Editing a nanobody against a TonB C-terminal domain-containing protein

The target was a TonB C-terminal domain-containing protein from Halorhodospira, and the sequence used may represent a single domain. The site comprised one face of a helix, a strand near the end of the chain and nearby loops.

Target sequence: MDQEREAQRQQQLDDERQRLQQERQQAEEQQRLEGLQNRYMRAIADSVESSWSRPRGTPEGLEAVIRVSFTRDGTVRRVEVVDGSGDSGFDRSVEQAVHRASPVPFPDSDEAALQQRMSTITFRFAPDRS

The binder was a nanobody of 118 residues, starting from this sequence: QVQLVESGGGLVQAGGSLRLSCAASGSIFRTNDMGWYRQAPGKQRDFLAVITIGGSTSYADSVKGRFTISRDNAKNTAYLQMNSLKVEDTAVYYCAATLGSRRFWLYWGQGTQVTVSS

Predicted complex (target, then binder):
């Protein structure tokens, strides 16, 4: 009776310890991946912005939402205007900037899970906001 | 995997109030300005409000005085308090994050529906 209760308590403590350890490891890995993704997303944004040329005669304040897919080496595969600005010249200029930025900084094969997460990104470009 | 999650949308009568929440991961929240957009059917996504990492706020003219953006850094959550709601405020509301530049918004939520009835 007492020996059997002690064994059950020991098993419950071991199970709880393993569960907490797994949860901590998963949380740490998730934070690492999110931090790394944030750095690549910043680098991609900088590359696209650096490649963008303002078209002549477009109004100020235009914005567009763009979806971009990539190959595993950061080569732009497809660019889609998800939500256009209302000005085709502006929208085309953003698409051209994305193509000019190709290949973008991108996770290599050491980070295959992150490559998959970043295979498609969606962003809003609003060059006239400070 | 979704990195920003909106909640708090729903049906409300005109003149009413709603509070929207945007939960973000700590790495996104701590390194980004947070903002709210909305999109009515057939229209472009409209900017509503932004709150910087340091707590400074800016609003679109159409919502100034009625809407308030805030952030709770301990909870990694941004809020949009919407008062004096109008039928014209009916839209899908999106939370967004920017990488230190209001010119480039890279993280978006899935959206939450707000419907204002007369």
């Amino acid at each position: 009776m007492d020996q059997e209760r002690e064994a059950q308590r020991q098993q419950q403590l071991d199970d709880e310890r393993q569960r907490l350890q797994q949860e901590r490891q998963q949380a740490e890995e998730q934070q690492r991946l999110e931090g790394l993704q944030n750095r690549y997303m910043r680098a991609i944004a900088d590359s696209v912005e650096s490649s963008w040329s303002r078209p002549r005669g477009t109004p100020e304040g235009l914005e567009a939402v763009i979806r971009v897919s990539f190959t595993r080496d950061g080569t732009v595969r497809r660019v889609e205007v998800v939500d256009g600005s209302g000005d085709s010249g502006f929208d085309r200029s953003v698409e051209q900037a994305v193509h000019r930025a190709s290949p973008v900084p991108f996770p290599d094969s050491d980070e295959a899970a992150l490559q998959q997460r970043m295979s498609t990104i969606t962003f809003r470009f609003a060059p006239d906001r400070s | 995997q979704v990195q920003l999650v909106e909640s708090g949308g729903g049906l409300v009568q005109a003149g009413g109030s709603l509070r929207l929440s945007c939960a973000a991961s700590g790495s996104i929240f701590r390194t980004n300005d947070m903002g709210w957009y909305r999109q009515a059917p057939g229209k472009q996504r409209d900017f509503l409000a932004v709150i910087t990492i340091g707590g400074s706020t800016s609003y679109a003219d159409s919502v100034k005085g009625r809407f308030t953006i805030s952030r709770d850094n301990a909870k990694n959550t941004a809020y949009l308090q919407m008062n004096s709601l109008k039928v014209e405020d009916t839209a899908v509301y999106y939370c967004a994050a920017t990488l230190g530049s209001r010119r480039f918004w890279l993280y978006w939520g899935q959206g939450t529906q707000v419907t204002v009835s007369s």

Every structure and outcome below was computed, and none was measured in an experiment. Residues are numbered sequentially along each chain, without an antibody numbering scheme. Each mutant was made from, and compared with, the best design so far, called the reference.

The first mutant carried Tyr107Arg in CDR3, the binder's third antigen-binding loop. The starting design could not be placed reliably on the target, so Tyr107 had no known partners. All told, the mutant was predicted to bind more weakly, and it was dropped. Its placement was also uncertain, leaving no contacts to explain the result.

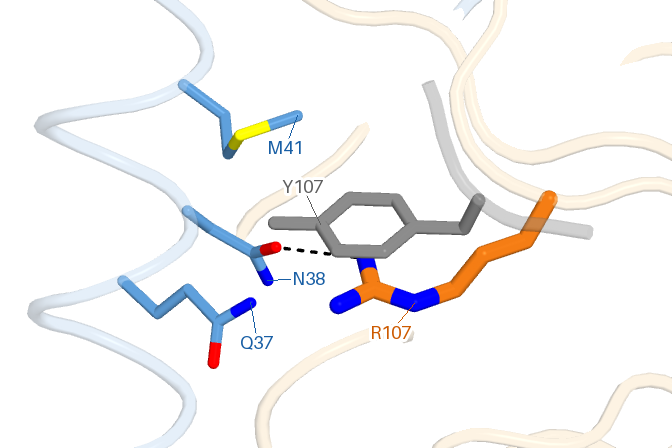
Tyr107Arg near target Gln37, Asn38 and Met41, with the old side chain in gray, the new one in orange and target residues in blue. Here and below, any dashes link polar atoms that lie close in one sampled model; only those that persist from model to model count as bonds in the text.

Gly100Gln added a polar side chain at another CDR3 position with no assignable contacts. What it did was boost predicted binding, and the mutant became the reference. The binder now had a defined position, yet Gln100 made no consistent contact with the target. Any benefit may have come indirectly, through the shape of the loop.

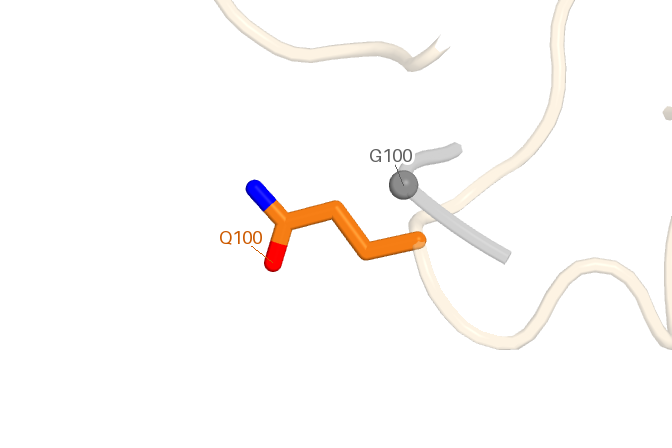
Gly100Gln, with no target residue near enough to be drawn.

Next examined was Leu99Met, which replaced a CDR3 leucine resting against target Arg42. Modelled binding was diminished, and the reference stood. The mutant had no dependable placement, perhaps because the longer, more flexible methionine fitted less well against the helix.

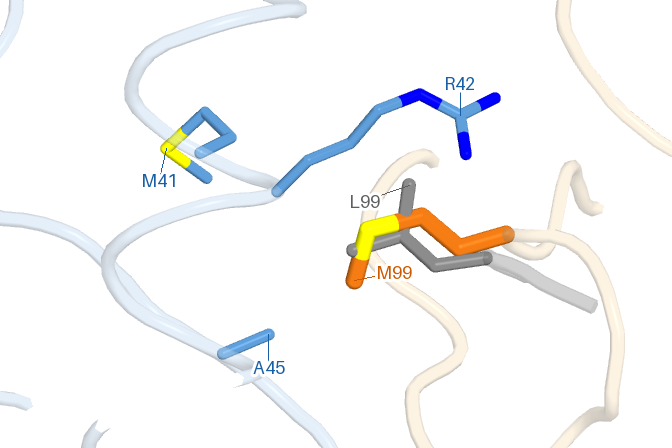
Leu99Met beside target Met41, Arg42 and Ala45.

Leu99Val/Leu106Ala shortened two CDR3 leucines, the first lying against target Arg42 and the second against target Met41 and Phe123. Relative to the reference, predicted binding improved, and both edits were carried forward. Val99 packed against target Met41 and Arg42, while Ala106 only grazed target Met41, Thr122 and Phe123.

Elsewhere, binder Asn32 gained a hydrogen bond to target Arg42, and binder Arg45 no longer sat near the like charge of target Arg124. Binder Arg103 lost its packing and salt bridge with target Glu49. The smaller side chains may have let the binder settle differently, though neither edit could be credited alone.

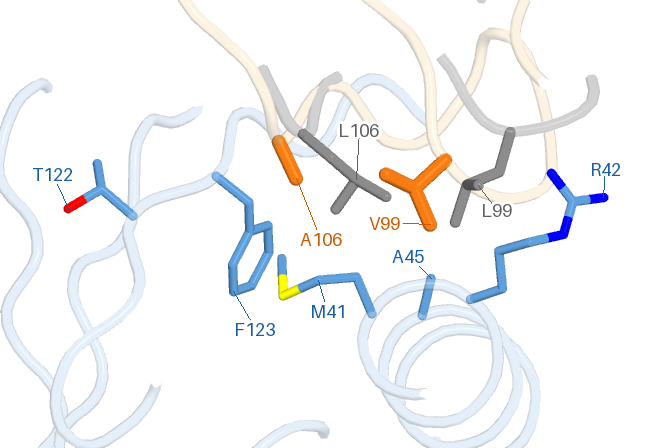
Leu99Val/Leu106Ala with target Met41, Arg42, Ala45, Thr122 and Phe123.

Trp105Ile changed a CDR3 residue whose backbone was hydrogen-bonded to that of target Arg124. Introduced into this binder, it was a large setback for predicted binding and was discarded. No reliable complex emerged. Isoleucine can make the same backbone bond, which suggested that the tryptophan side chain itself mattered.

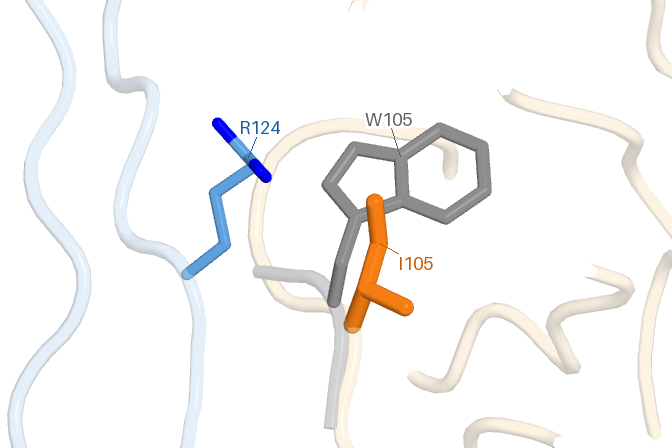
Trp105Ile beside target Arg124.

Trp105Tyr was evaluated next, putting a different aromatic residue opposite the backbone of target Arg124. This binder was predicted to bind far more weakly than the reference, so tryptophan stayed. The mutant's position was unresolved, and a single ring may have been too small to support the loop as the indole did.

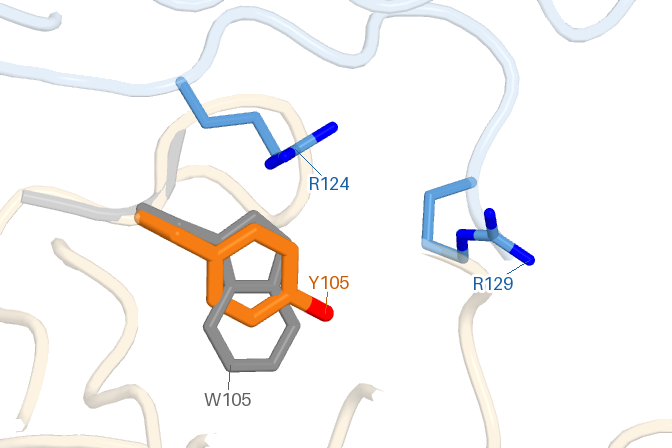
Trp105Tyr with target Arg124 and Arg129.

Val99Tyr put an aromatic ring where valine had nestled against target Met41 and Arg42. Overall, the mutant was expected to bind far more weakly, and it was not kept. It could not be seated with confidence. As with methionine earlier, the result suggested limited room against the helix.

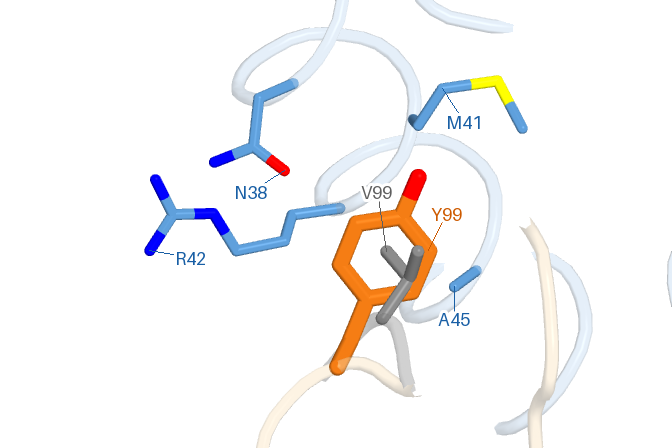
Val99Tyr among target Asn38, Met41, Arg42 and Ala45.

Arg103Gly/Phe104Tyr altered adjacent CDR3 residues. Arg103 had lain against target Ala126 and Pro127 and hydrogen-bonded to both backbones. Phe104 had bridged the target's helix (Ala45, Val48, Glu49) and strand (Phe123, Phe125). The pair's effect was to reduce predicted binding sharply, and it was rejected. No trustworthy arrangement remained. Glycine may have loosened the loop, or the tyrosine hydroxyl may have suited the largely nonpolar groove poorly.

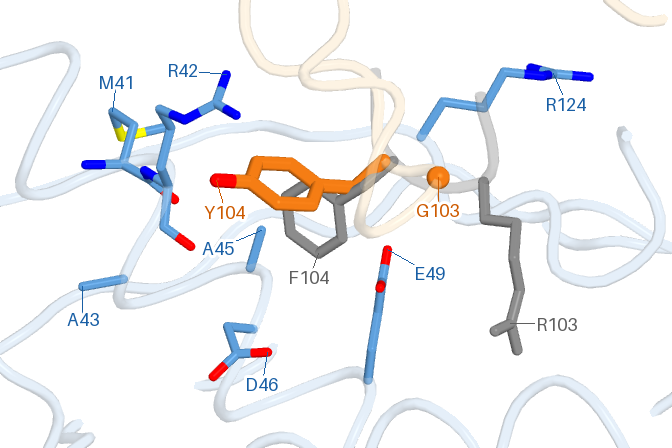
Arg103Gly/Phe104Tyr laid onto the reference's pose, with target residues including Met41, Arg42, Ala45, Glu49 and Arg124.

Phe104Leu was then examined, replacing only the ring between the target's helix and strand. Computed binding was greatly diminished, and phenylalanine was retained. The mutant lacked a settled position. Leucine is also hydrophobic, so the groove probably favored the size and flat shape of the ring.

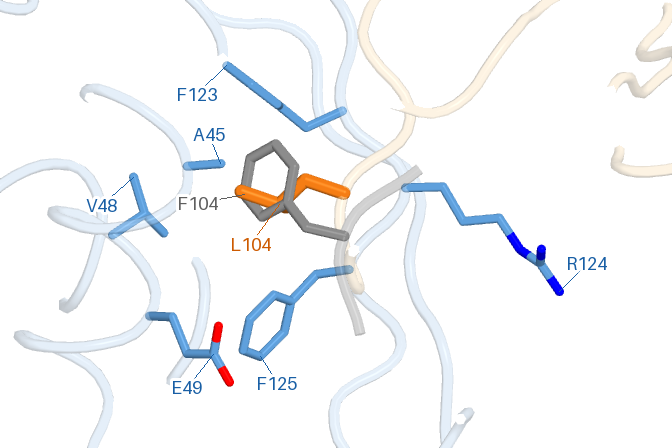
Phe104Leu with target Ala45, Val48, Glu49, Phe123, Arg124 and Phe125.

Arg102Ser/Arg103Met removed two positive charges from CDR3. Arg102 had leaned on target Arg129 and Ser130, hydrogen-bonding to the latter's backbone, while Arg103 had engaged target Ala126 and Pro127. Against the reference, predicted binding improved greatly, and this mutant took its place.

Ser102 only brushed target Ser130. Met103 kept the backbone bond to target Ala126 and packed against target Glu49, Phe125 and Pro127. Binder Gln1, Ile28 and Tyr37 gained contacts with target Gln30, Asn38 and Glu63, respectively, while binder Gln44 lost a hydrogen bond to target Ser85. Methionine plausibly extended the nonpolar patch beside binder Phe104, and serine may have eased repulsion from target Arg129, but their contributions were not separated.

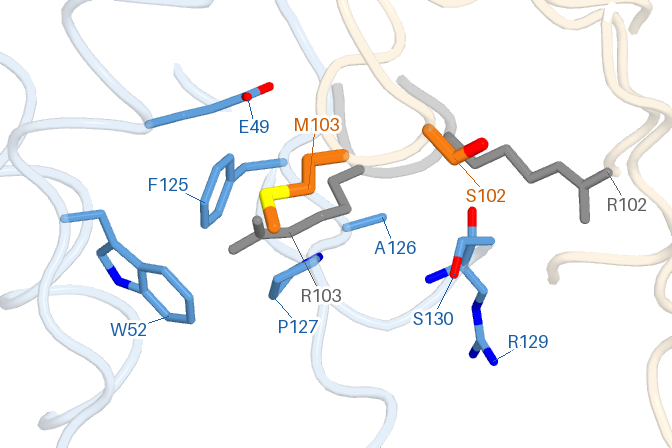
Arg102Ser/Arg103Met with target Glu49, Trp52, Phe125, Ala126, Pro127, Arg129 and Ser130.

Ala106Gly removed the methyl group from a residue in light contact with target Met41, Thr122 and Phe123. In this binder, it was a major setback for modelled binding, and alanine stayed. The complex became ill-defined. Such faint contacts hardly explained the loss, but glycine's flexibility may have unsettled the neighboring backbone bond to the target strand.

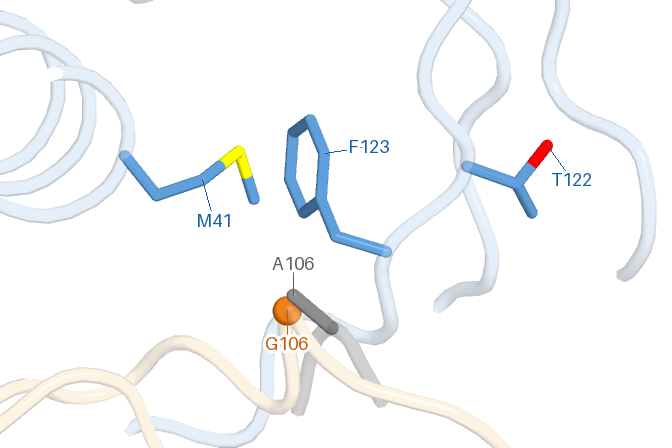
Ala106Gly near target Met41, Thr122 and Phe123.

Asn32Tyr was evaluated in the binder's CDR1 loop, where the asparagine now hydrogen-bonded to target Asn38. The mutant was predicted to bind much more weakly than the reference and was set aside. Its contacts could not be assigned, though a bulky ring would probably struggle to reproduce a short link between two amides.

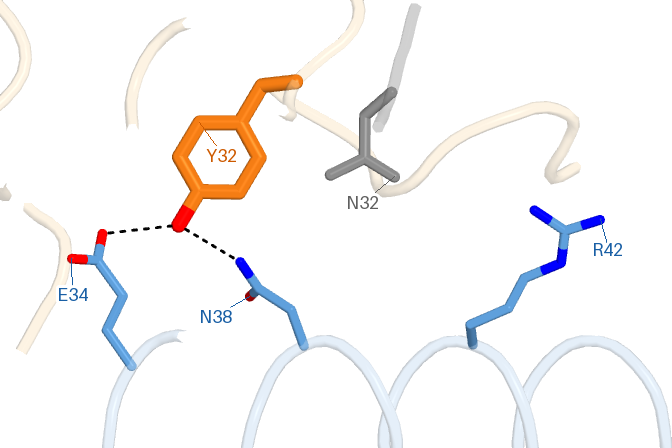
Asn32Tyr with target Glu34, Asn38 and Arg42.

Thr31Glu/Phe104Tyr changed another CDR1 hydrogen-bond partner of target Asn38, along with the phenylalanine in the groove. Taken together, the edits gave far weaker predicted binding, and neither was kept. The binder had no clear placement. Both mutants containing Tyr104 had now fared badly, casting suspicion on the hydroxyl, but each had a second edit that could have been responsible.

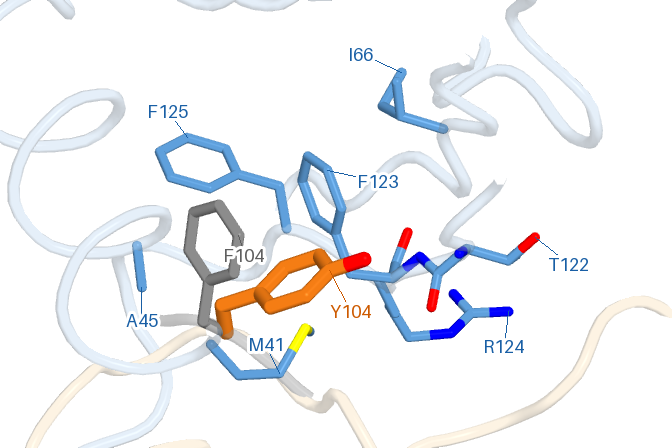
Phe104Tyr, from the double mutant laid onto the reference's pose, with target residues including Met41, Ala45, Ile66, Phe123 and Phe125.

Trp105Phe placed a plain benzene ring on the residue paired with the backbone of target Arg124. What it did was cut predicted binding severely, leaving the reference unchanged. No convincing complex was found. With isoleucine, tyrosine and phenylalanine all falling short, the indole's particular size or shape seemed important.

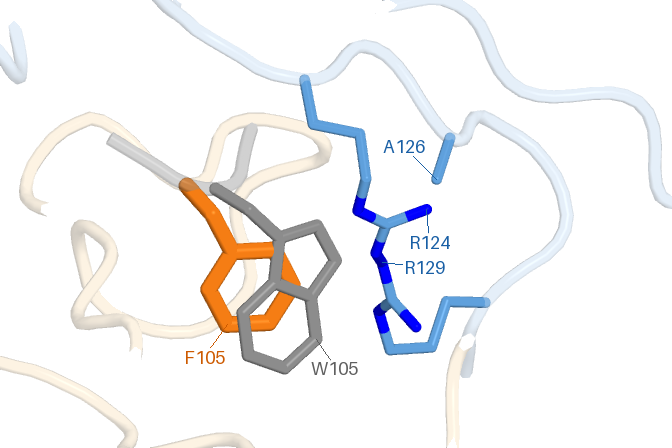
Trp105Phe with target Arg124, Ala126 and Arg129.

Examined next was Ser102Tyr/Tyr107His. Ser102 had scarcely reached target Ser130, whereas Tyr107 had hydrogen-bonded to target Asn38. Expected binding was much diminished, and both edits were dropped. The mutant's orientation was uncertain. Added bulk at 102 or the shorter reach of histidine at 107 could have been the cause.

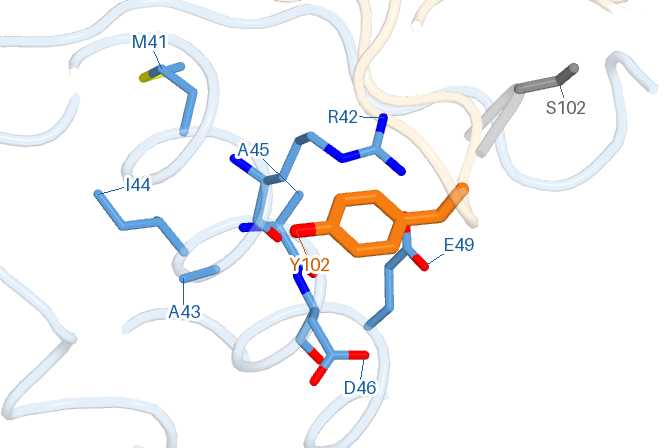
Ser102Tyr, from the double mutant laid onto the reference's pose, with target Met41 through Asp46 and Glu49.

Ile28Glu/Ser101Leu replaced a CDR1 isoleucine lying against target Asn38 and a CDR3 serine with no lasting target contact. Relative to the reference, computed binding deteriorated steeply, and the pair was discarded. No new contacts could be trusted. Glutamate may have spoiled the packing while bringing a like charge near target Glu34, or leucine may have disturbed CDR3.

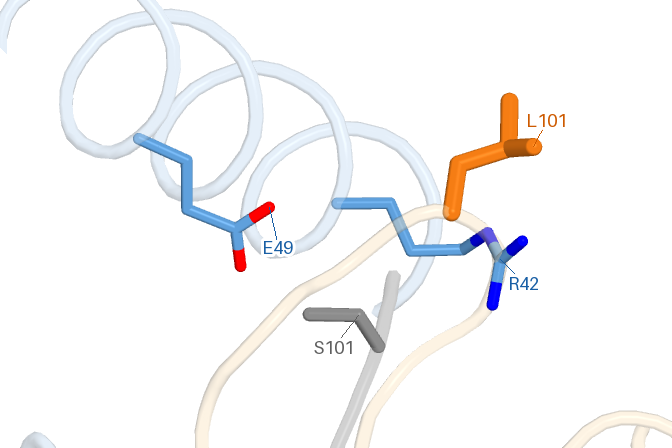
Ser101Leu, from the double mutant laid onto the reference's pose, with target Arg42 and Glu49.

Gln100Gly restored the original residue where glutamine only skimmed target Arg42. Introduced into this binder, it was an improvement for predicted binding, and the mutant became the reference. Gly100 likewise just grazed target Arg42. Binder Ile28 gained packing against target Glu34, and binder Gln1 lost its hydrogen bond to target Gln30. The local contacts did not explain the gain. Since the opposite edit had helped earlier, the preference at 100 probably depended on the rest of the loop.

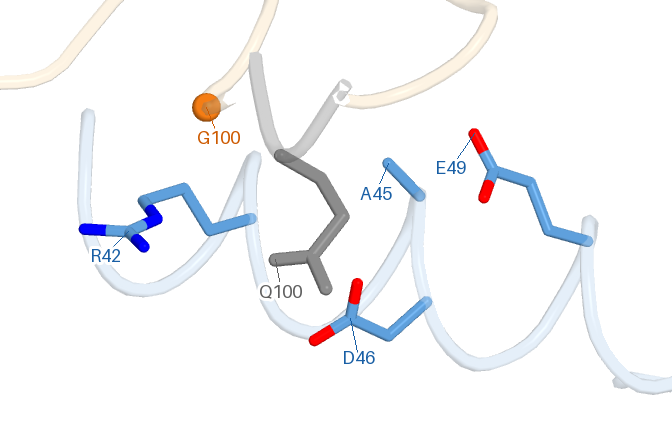
Gln100Gly near target Arg42, Ala45, Asp46 and Glu49.

That mutant was the best design overall, differing from the start by Leu99Val/Arg102Ser/Arg103Met/Leu106Ala. It had far better predicted binding than the start and a confidently modelled interface.

Final sequence: QVQLVESGGGLVQAGGSLRLSCAASGSIFRTNDMGWYRQAPGKQRDFLAVITIGGSTSYADSVKGRFTISRDNAKNTAYLQMNSLKVEDTAVYYCAATVGSSMFWAYWGQGTQVTVSS

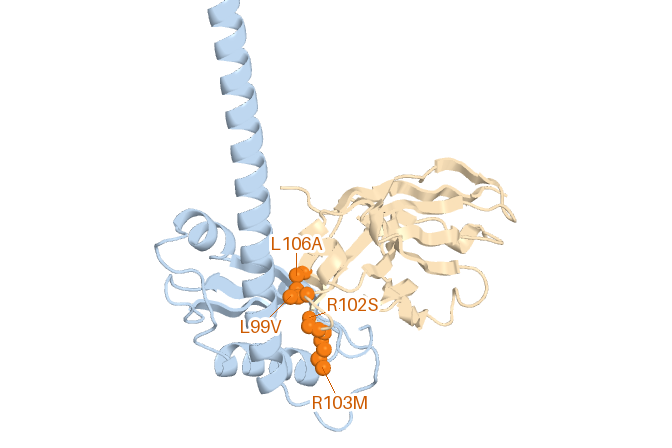
The whole final complex, with the target in pale blue, the binder in pale orange and side chains that differ from the start as orange spheres.

The predictions favored a binder whose CDR3 laid nonpolar side chains between the target's helix and strand. Phe104 supplied the central aromatic ring, flexible Met103 covered target Glu49, Trp52, Phe125 and Pro127, and compact Val99 fitted against target Met41, Arg42 and Ala45. The backbones of binder Met103 and Trp105 bonded to target Ala126 and Arg124, respectively, and Trp105 also rested against target Arg129. Small residues at binder positions 102 and 106 suited this arrangement, although each arrived in a paired edit.

Around that core, the favored design used mostly uncharged polar side chains. Binder Thr31, Asn32 and Tyr107 hydrogen-bonded to target Asn38, binder Ser25 and Ser27 to target Glu34, and binder Tyr37 to target Glu63. Single edits argued against long or bulky residues at binder position 99, tyrosine at 32, leucine at 104, smaller substitutes for Trp105, glycine at 106 and arginine at 107. Less certainly, paired edits suggested avoiding tyrosine at 104, glutamate at 28 or 31, and the two arginines at 102 and 103.